# Designing a minibinder against a Weissella FeS cluster biogenesis domain-containing protein

The target is an FeS cluster biogenesis domain-containing protein from Weissella, possibly a single domain of it.

Target sequence: MEIIFSDKAKARIERDLMPGKVLVLDFDDGVGPFSDAATCTLDVSFNLLVVDPDELTKDFDTTITSNLGDVYIKEYAKNQMDEHMRMDLDKYLRFQLTSDSGMLDPNITLLVH

Starting binder sequence: GPISNEELLRQLAEMLRRYPSYESVRSIAEEYLALVAARGDQDLRREFFRIFNPFLAEARARQ

Predicted starting complex, target first:
């Protein structure tokens, strides 16, 4: 399972991905330290995060590969992902997660901790 | 009195297996998510999504 960040997405993330920081792709279901989801909704989406490794809880137990290094996820979030994914950045600085099956999430926010 | 967290999750899984249409899966999960949220238990919420996510993925694939 992998994510390929586009040149624009990579450039934007690299501005904040300082040595020692890690990437997280958080399926924001209300679980974990990075959640902002409403407690009573099933309409959840992904957030992309740059964090210190010591902020990772046991919920972030799995990595996937990328052209920016390992990306931490909650293992069960794989059910919302595909084997080969792309992360793009549009002119409005919104990230999009896509795969061969189509659009997985049209509006992902980058959060820097 | 109120059912245990374990029984709540067992009932959720049973209902999702019994009524696998996309509409049913979402409707059942919304009802049970409200019960889970009312308990304020983050471990329970984690287990709710661990159970629910495969059923949603399967139901989407059949849609």
């Amino acid at each position: 399972m992998e994510i390929i960040f586009s040149d624009k997405a990579k450039a934007r993330i690299e501005r904040d991905l300082m040595p020692g920081k890690v990437l997280v792709l958080d399926f924001d279901d209300g679980v974990g330290p990075f959640s902002d989801a409403a407690t009573c909704t099933l309409d959840v989406s992904f957030n992309l995060l740059v964090v210190d490794p010591d902020e990772l809880t046991k919920d972030f137990d799995t990595t996937i590969t990328s052209n920016l290094g390992d990306v931490y996820i909650k293992e069960y979030a794989k059910n919302q992902m595909d084997e080969h994914m792309r992360m793009d950045l549009d002119k409005y600085l919104r990230f999009q997660l896509t795969s061969d099956s189509g659009m997985l999430d049209p509006n992902i926010t980058l959060l820097v901790h | 009195g109120p059912i245990s967290n374990e029984e709540l999750l067992r009932q959720l899984a049973e209902m999702l297996r019994r009524y696998p249409s996309y509409e049913s899966v979402r409707s059942i999960a919304e009802e049970y998510l409200a019960l889970v949220a009312a308990r304020g238990d983050q471990d329970l919420r984690r287990e709710f999504f661990r159970i629910f996510n495969p059923f949603l993925a399967e139901a989407r694939a059949r849609q």

All structures here are computed rather than measured, so read every effect on binding as a prediction.

Variant 1. The binder changes L to E at position 33 and A to V at position 37, both in helix 2, and F to I at position 48 in helix 3. The variant scores below the starting design. Neither sequence settles into a reliable placement on the target, so contacts cannot explain the drop. The starting design remains the current lead.

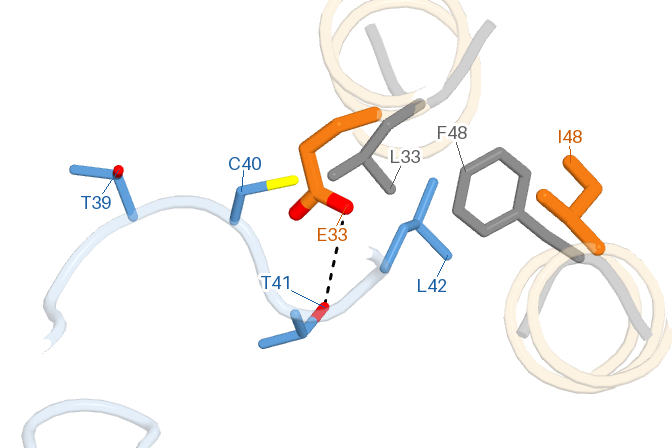
L to E at position 33 and F to I at position 48 near target T39, C40, T41 and L42, with the old binder overlaid on the new pose, old side chains gray, new ones orange and target residues blue. Dashes in these pictures mark polar contacts in a single prediction; the discussion ignores those that don't recur across predictions.

Variant 2. The edit is R to Y at position 26, in helix 2, and the predicted effect is negative. An aromatic ring replaces a flexible positive side chain, but the binder's placement is uncertain with either, leaving the cause open. R26 stays.

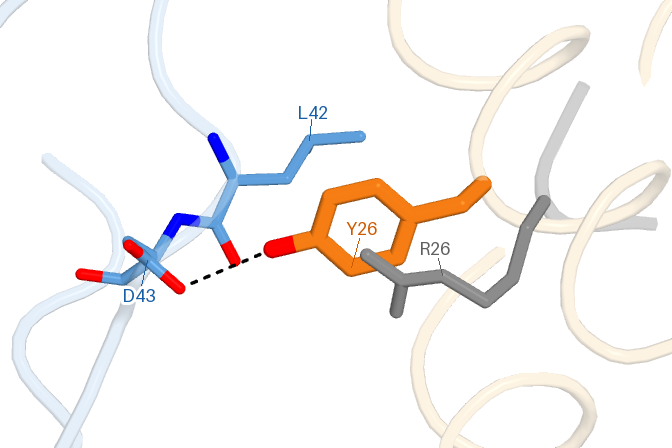
R to Y at position 26, shown with target L42 and D43.

Variant 3. A to G at position 29 in helix 2 comes with F to W at position 49 in helix 3. Predicted binding is stronger, and a well-defined pose appears. Binder W49 lies against target F27, D29, L42, V44 and Y76 and hydrogen-bonds to the backbone of target D29, while binder G29 grazes target L42. Tryptophan plausibly suits this largely nonpolar patch because it offers both a broad ring and an NH donor, though the two edits are not separated. This becomes the current lead.

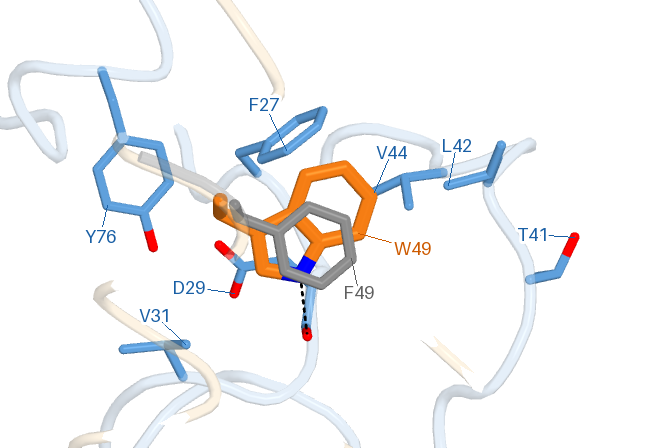
F to W at position 49 among target F27, D29, V31, T41, L42, V44 and Y76.

Variant 4. With G to N at position 29, the modelled interaction gets weaker. The glycine's light contact with target L42 gives way to an uncertain pose for the whole binder. There may be little room for a side chain here, which would also fit the unsettled designs that carry alanine. G29 is kept.

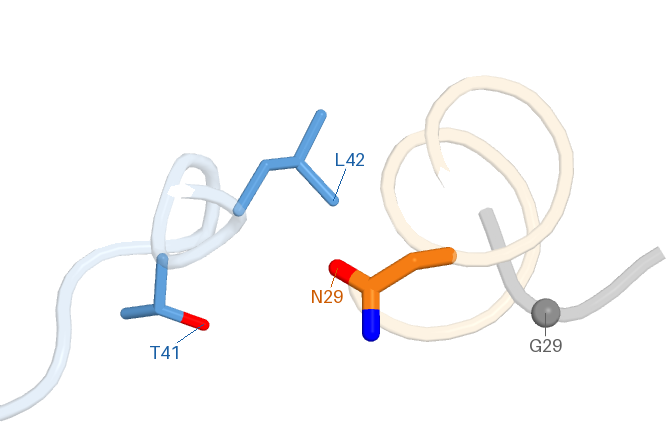
G to N at position 29 beside target T41 and L42.

Variant 5. R to D at position 45, in helix 3, scores far below the current lead. Binder R45 hydrogen-bonds to the backbone of target loop residues D29, A37 and T39 and rests on target G30 and V31. With aspartate, no dependable pose remains. A short acidic side chain probably cannot replace arginine's reach or its ability to donate to several backbone carbonyls. The edit is dropped.

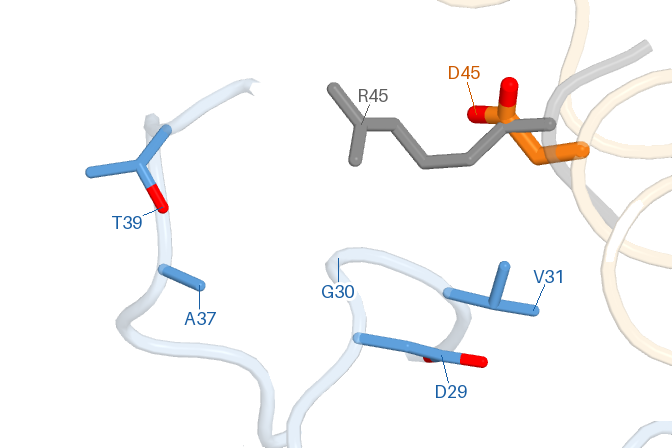
R to D at position 45, with target D29, G30, V31, A37 and T39.

Variant 6. Helix 3 takes P to E at position 54 and R to A at position 62. The predicted effect is positive. Binder P54 sits against target N79, whereas E54 only brushes it, and position 62 has no lasting contact either way. Binder N53 also loses its hydrogen bond to the backbone of target Y76, so the contacts do not account for the gain. Removing a proline may favor the helix. Both edits enter the current lead.

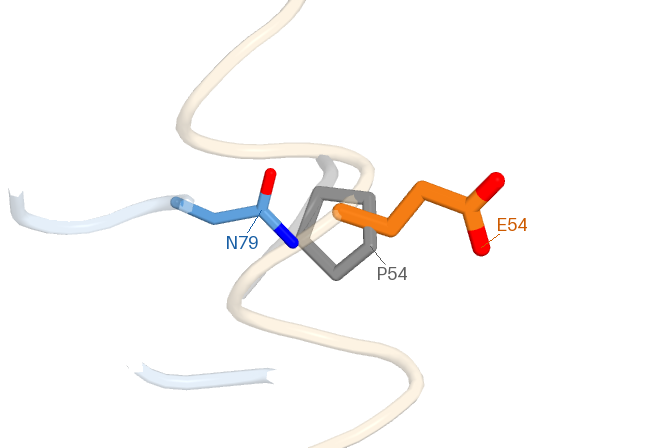
P to E at position 54 next to target N79.

Variant 7. After R to D at position 60, late in helix 3, predicted binding is much weaker. Binder R60 makes only glancing contact with target N79 and Q80, yet the aspartate version has no reliable pose. Charge may matter more than those contacts suggest, since acidic D82 follows closely in the target chain. R60 is retained.

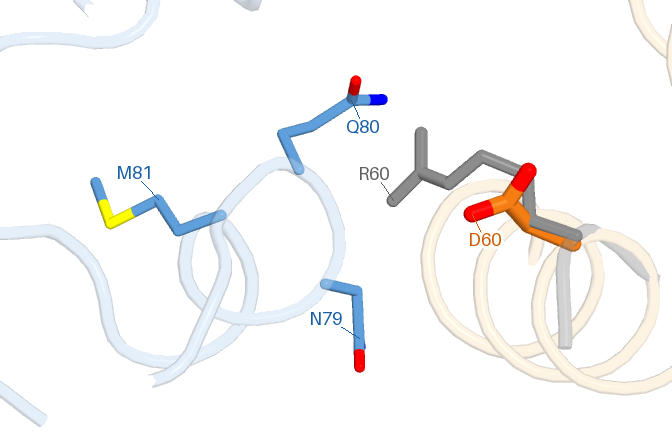
R to D at position 60 near target N79, Q80 and M81, with the variant overlaid on the earlier design's pose.

Variant 8. The binder changes R to L at position 26 and scores about level with the current lead. Binder R26 forms a salt bridge with target D43, which leucine trades for a faint contact with target L42. The bridge therefore seems dispensable, and its absence is unlikely to be what hurts the tyrosine version in variant 2. The current lead keeps R26.

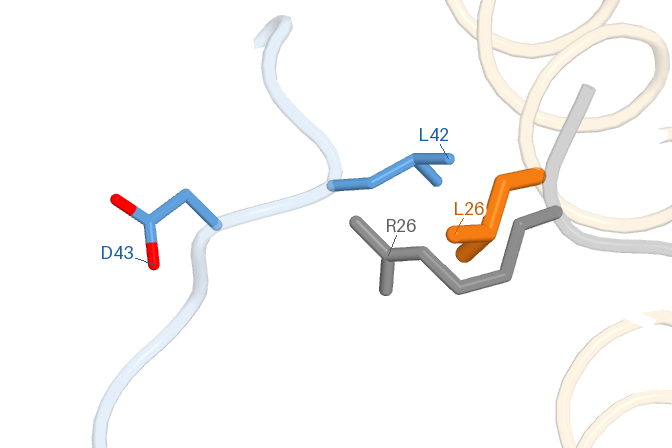
R to L at position 26, with target L42 and D43.

Variant 9. The edit is R to N at position 46, in helix 3, and the modelled interaction gets far weaker. Binder R46 leans on target V31 and forms a salt bridge with target D59, despite the like charge of target K58 nearby. With asparagine the pose becomes uncertain, probably because a short neutral side chain supplies neither that packing nor the charge pairing. R46 stays.

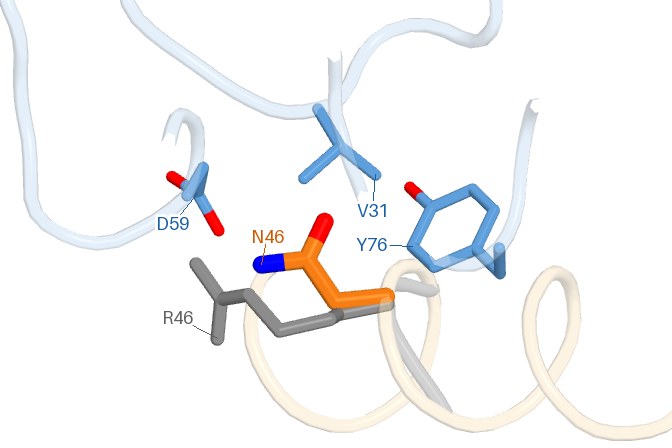
R to N at position 46 near target V31, D59 and Y76, with the variant placed on the earlier design's pose.

Variant 10. L to I at position 56, in helix 3, has a large positive predicted effect. Both side chains just skim target Q80, and the visible changes lie elsewhere. Binder R50 gains a salt bridge with target E75, and binder N53 recovers its hydrogen bond to the backbone of target Y76. Isoleucine, which branches closer to the backbone, may subtly change how helix 3 sits. I56 joins the current lead.

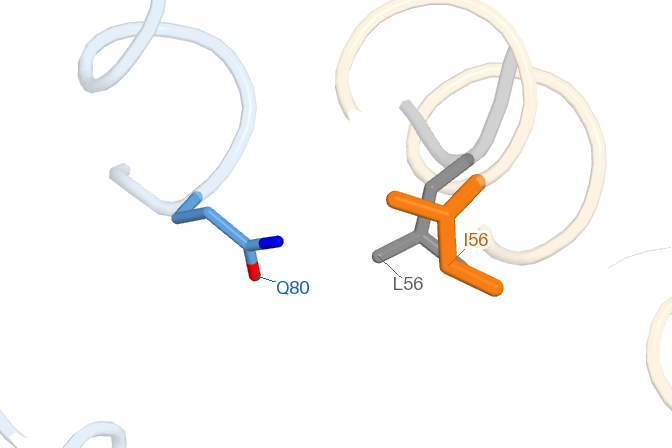
L to I at position 56 beside target Q80.

Variant 11. This combines E to A at position 23 in helix 2 with Q to E at position 42 and F to Y at position 52 in helix 3. It scores above the current lead. Binder Q42 hydrogen-bonds to the backbone of target G30 and G32. E42 keeps the G32 bond and adds packing on target V31, though it approaches the like charge of target D59. Binder position 52 rests on target L42 with either ring, and position 23 has no persistent contact. No single edit can be credited, and all three carry forward.

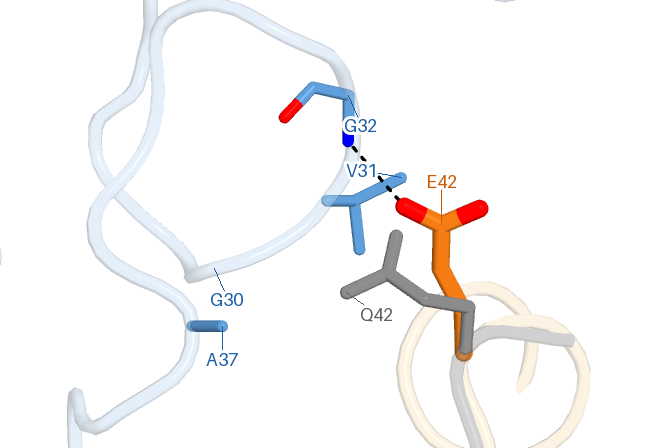
Q to E at position 42, with target G30, V31, G32 and A37.

Variant 12. E to H at position 42 is paired with R to K at position 50, both in helix 3. Predicted binding is much weaker. Binder H42 preserves the contacts with target V31 and G32 without the like charge near target D59. Binder K50 lies on target Y76, as R50 does in the current lead, where the E75 bridge is no longer seen. However, binder N53 loses its packing on target F27 and its hydrogen bond to the Y76 backbone. The cost may be indirect, and neither edit is kept.

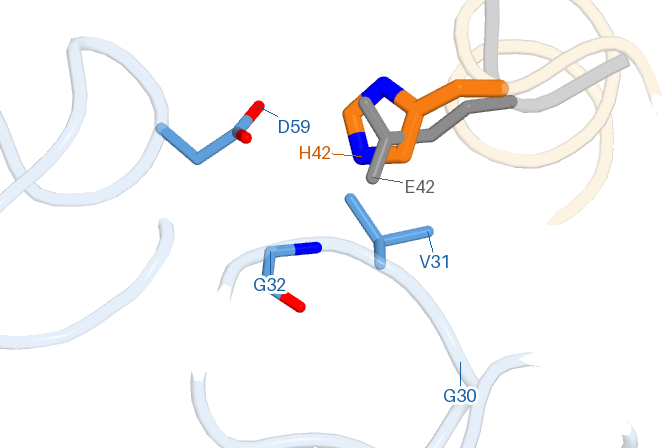
E to H at position 42 near target G30, V31, G32 and D59.

Variant 13. With E to P at position 54, the predicted effect is negative. The restored proline packs more fully on target N79 than glutamate does, and binder N53 gains contact with N79 while leaving target F27. Proline lacks the backbone NH that a helix uses, so it may shift its neighbor. This single edit suggests that removing proline contributes to the gain in variant 6. E54 stays.

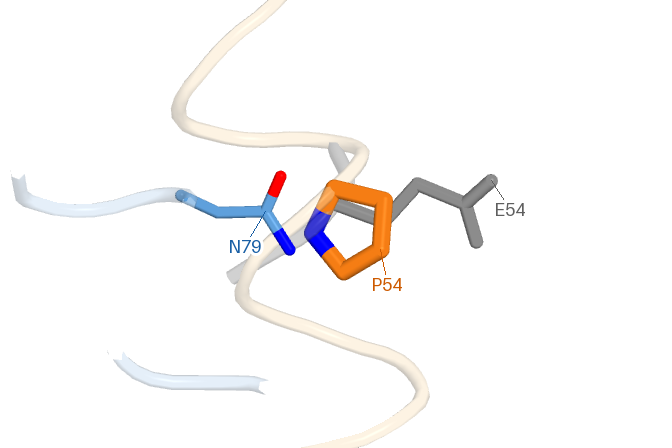
E to P at position 54 beside target N79.

Variant 14. The edits are E to F at position 42 and R to M at position 50, and the variant scores far below the current lead. Binder F42 gives up the packing on target V31 and the hydrogen bond to the G32 backbone, merely grazing target G30. Binder M50 still lies on target Y76, but binder N53 again leaves target F27. A nonpolar ring seems poorly matched to this loop backbone, although the lost charge at position 50 could also be responsible. Both edits are discarded.

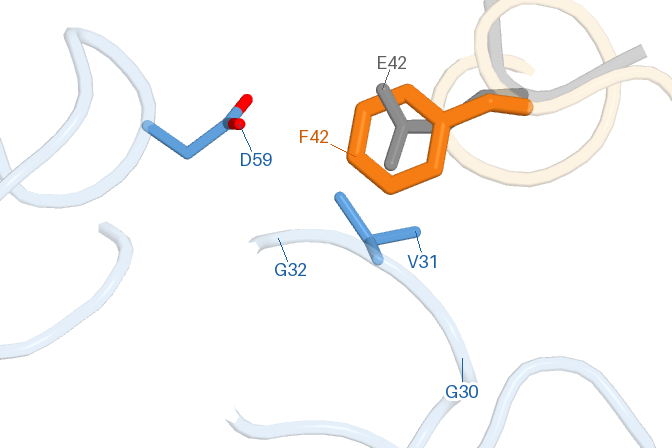
E to F at position 42, with target G30, V31, G32 and D59.

Variant 15. L to K at position 33 accompanies R to Y at position 45. The modelled interaction gets far weaker, and the binder has no settled placement. In the current lead, L33 covers target C40, T41 and L42, while R45 bonds to the backbone of target D29, A37 and T39. Lysine brings charge to a packing site, and tyrosine cannot reproduce arginine's array of donors. Either could explain the loss, and neither is adopted.

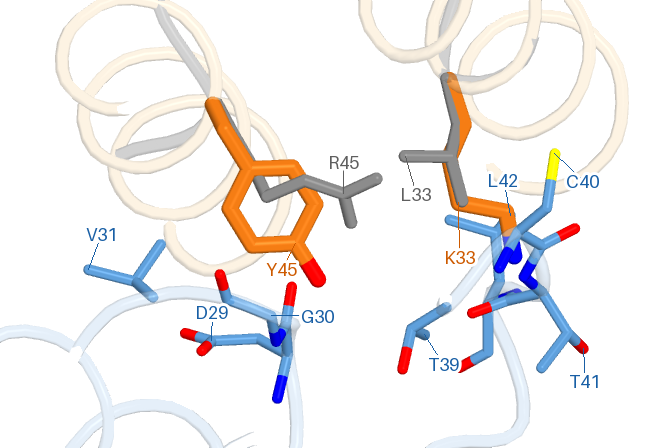
R to Y at position 45 and L to K at position 33 near target D29, G30, V31, T39, C40, T41 and L42, with the variant overlaid on the earlier design's pose.

Variant 16. F to A at position 55, in helix 3, leaves predicted binding essentially unchanged. Neither side chain keeps in contact with the target, which probably explains why removing a whole ring matters so little. The current lead retains F55.

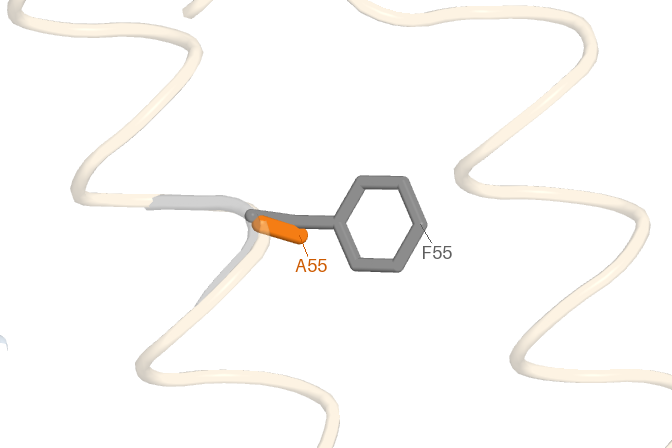
F to A at position 55, with no target residue close enough to draw.

Variant 17. Helix 3 receives R to E at position 46 and N to K at position 53. The predicted effect is strongly negative, with no reliable pose. Binder R46 pairs with target D59, which glutamate would be expected to repel. Binder N53 fits against target F27 and Q80 and hydrogen-bonds to Q80 and the Y76 backbone, an arrangement the longer lysine may not match. Since losing R46 alone is very costly in variant 9, the lysine's share is unknown. The current lead stands.

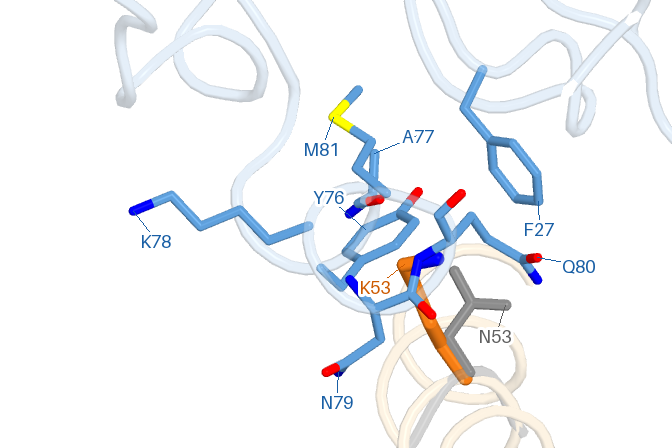
N to K at position 53 near target F27, Y76, N79 and Q80, with the variant placed on the earlier design's pose.

Variant 18. The edit is A to G at position 57, in helix 3, and predicted binding is stronger. Alanine presses on target N79, whereas glycine scarcely meets it. Binder R60 exchanges its hydrogen bond to target Q80 for one to the N79 backbone and a salt bridge with target D82, while binder W49 loses contact with target V44. Removing the methyl group may give the end of the helix room to settle. This becomes the current lead.

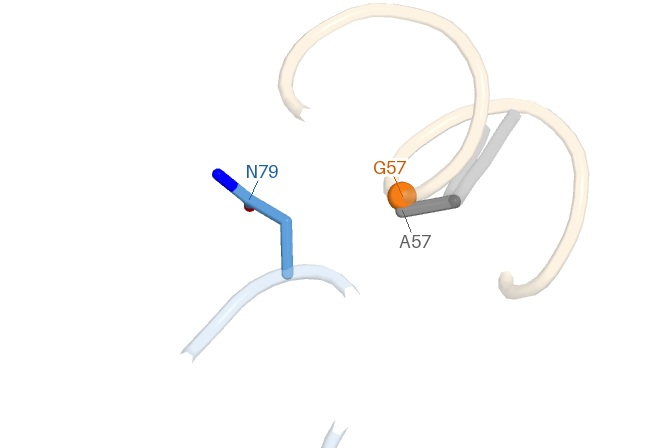
A to G at position 57 next to target N79.

Variant 19. R to K at position 50 comes with G to A at position 57, and the variant scores below the current lead. Binder K50 keeps the contact with target Y76, and A57 packs on target N79 again. Binder R60 returns to its bond with target Q80, losing the N79 backbone bond and the D82 bridge, and binder W49 regains target V44. This mirrors variant 18, so alanine may be enough to explain the decline, and the lysine's effect is unresolved. Neither edit is kept.

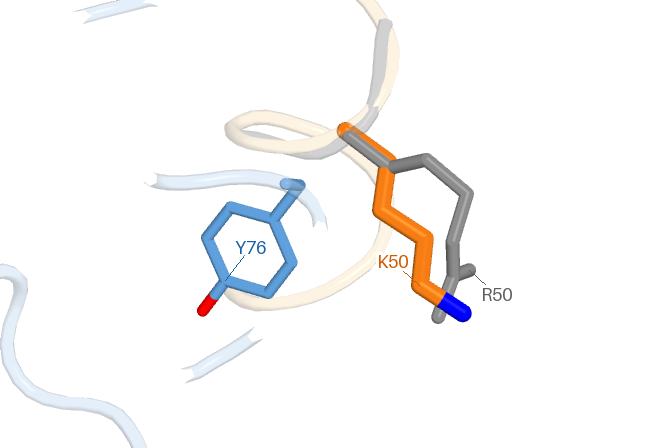
R to K at position 50 beside target Y76.

The best design overall is variant 18, which has a confidently modelled interface and scores far above the start. It carries A23, G29, E42, W49, Y52, E54, I56, G57 and A62.

Final binder sequence: GPISNEELLRQLAEMLRRYPSYASVRSIGEEYLALVAARGDEDLRREFWRIYNEFIGEARAAQ

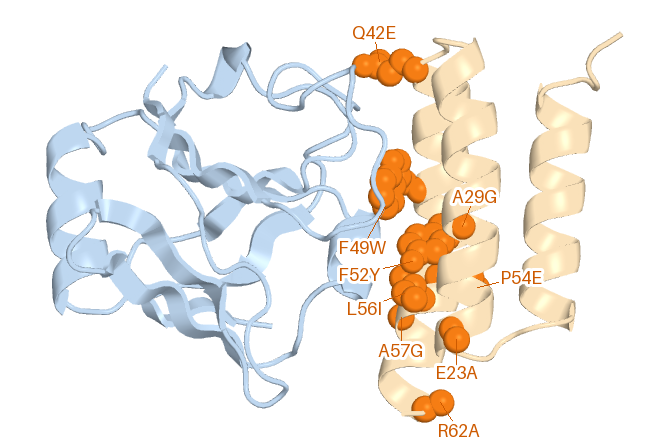
The final complex, with the target pale blue, the binder pale orange and side chains that differ from the start as orange spheres.

The predictions favor a nonpolar center held by polar contacts along helix 3. Binder W49 supplies a large ring against target F27, L42 and Y76 and a hydrogen bond to the D29 backbone. Binder L33, F48 and Y52, together with E30, also pack on target L42. Arginine is favored at binder position 45 for the backbone of target D29, A37 and T39, at 46 for target D59, and at 60 for target D82 and the N79 and M81 backbone.

With less direct evidence, the models favor binder E42 at the target G32 backbone, R50 on target Y76, and the compact amide of N53 among target F27, Y76 and Q80. They also prefer glycine at binder positions 29 and 57 and isoleucine at 56, while the R26 salt bridge and the F55 ring appear optional. The changes they disfavor are short or acidic replacements for binder R45, R46 and R60, proline at 54, tyrosine at 26, and added bulk at 29 or 57.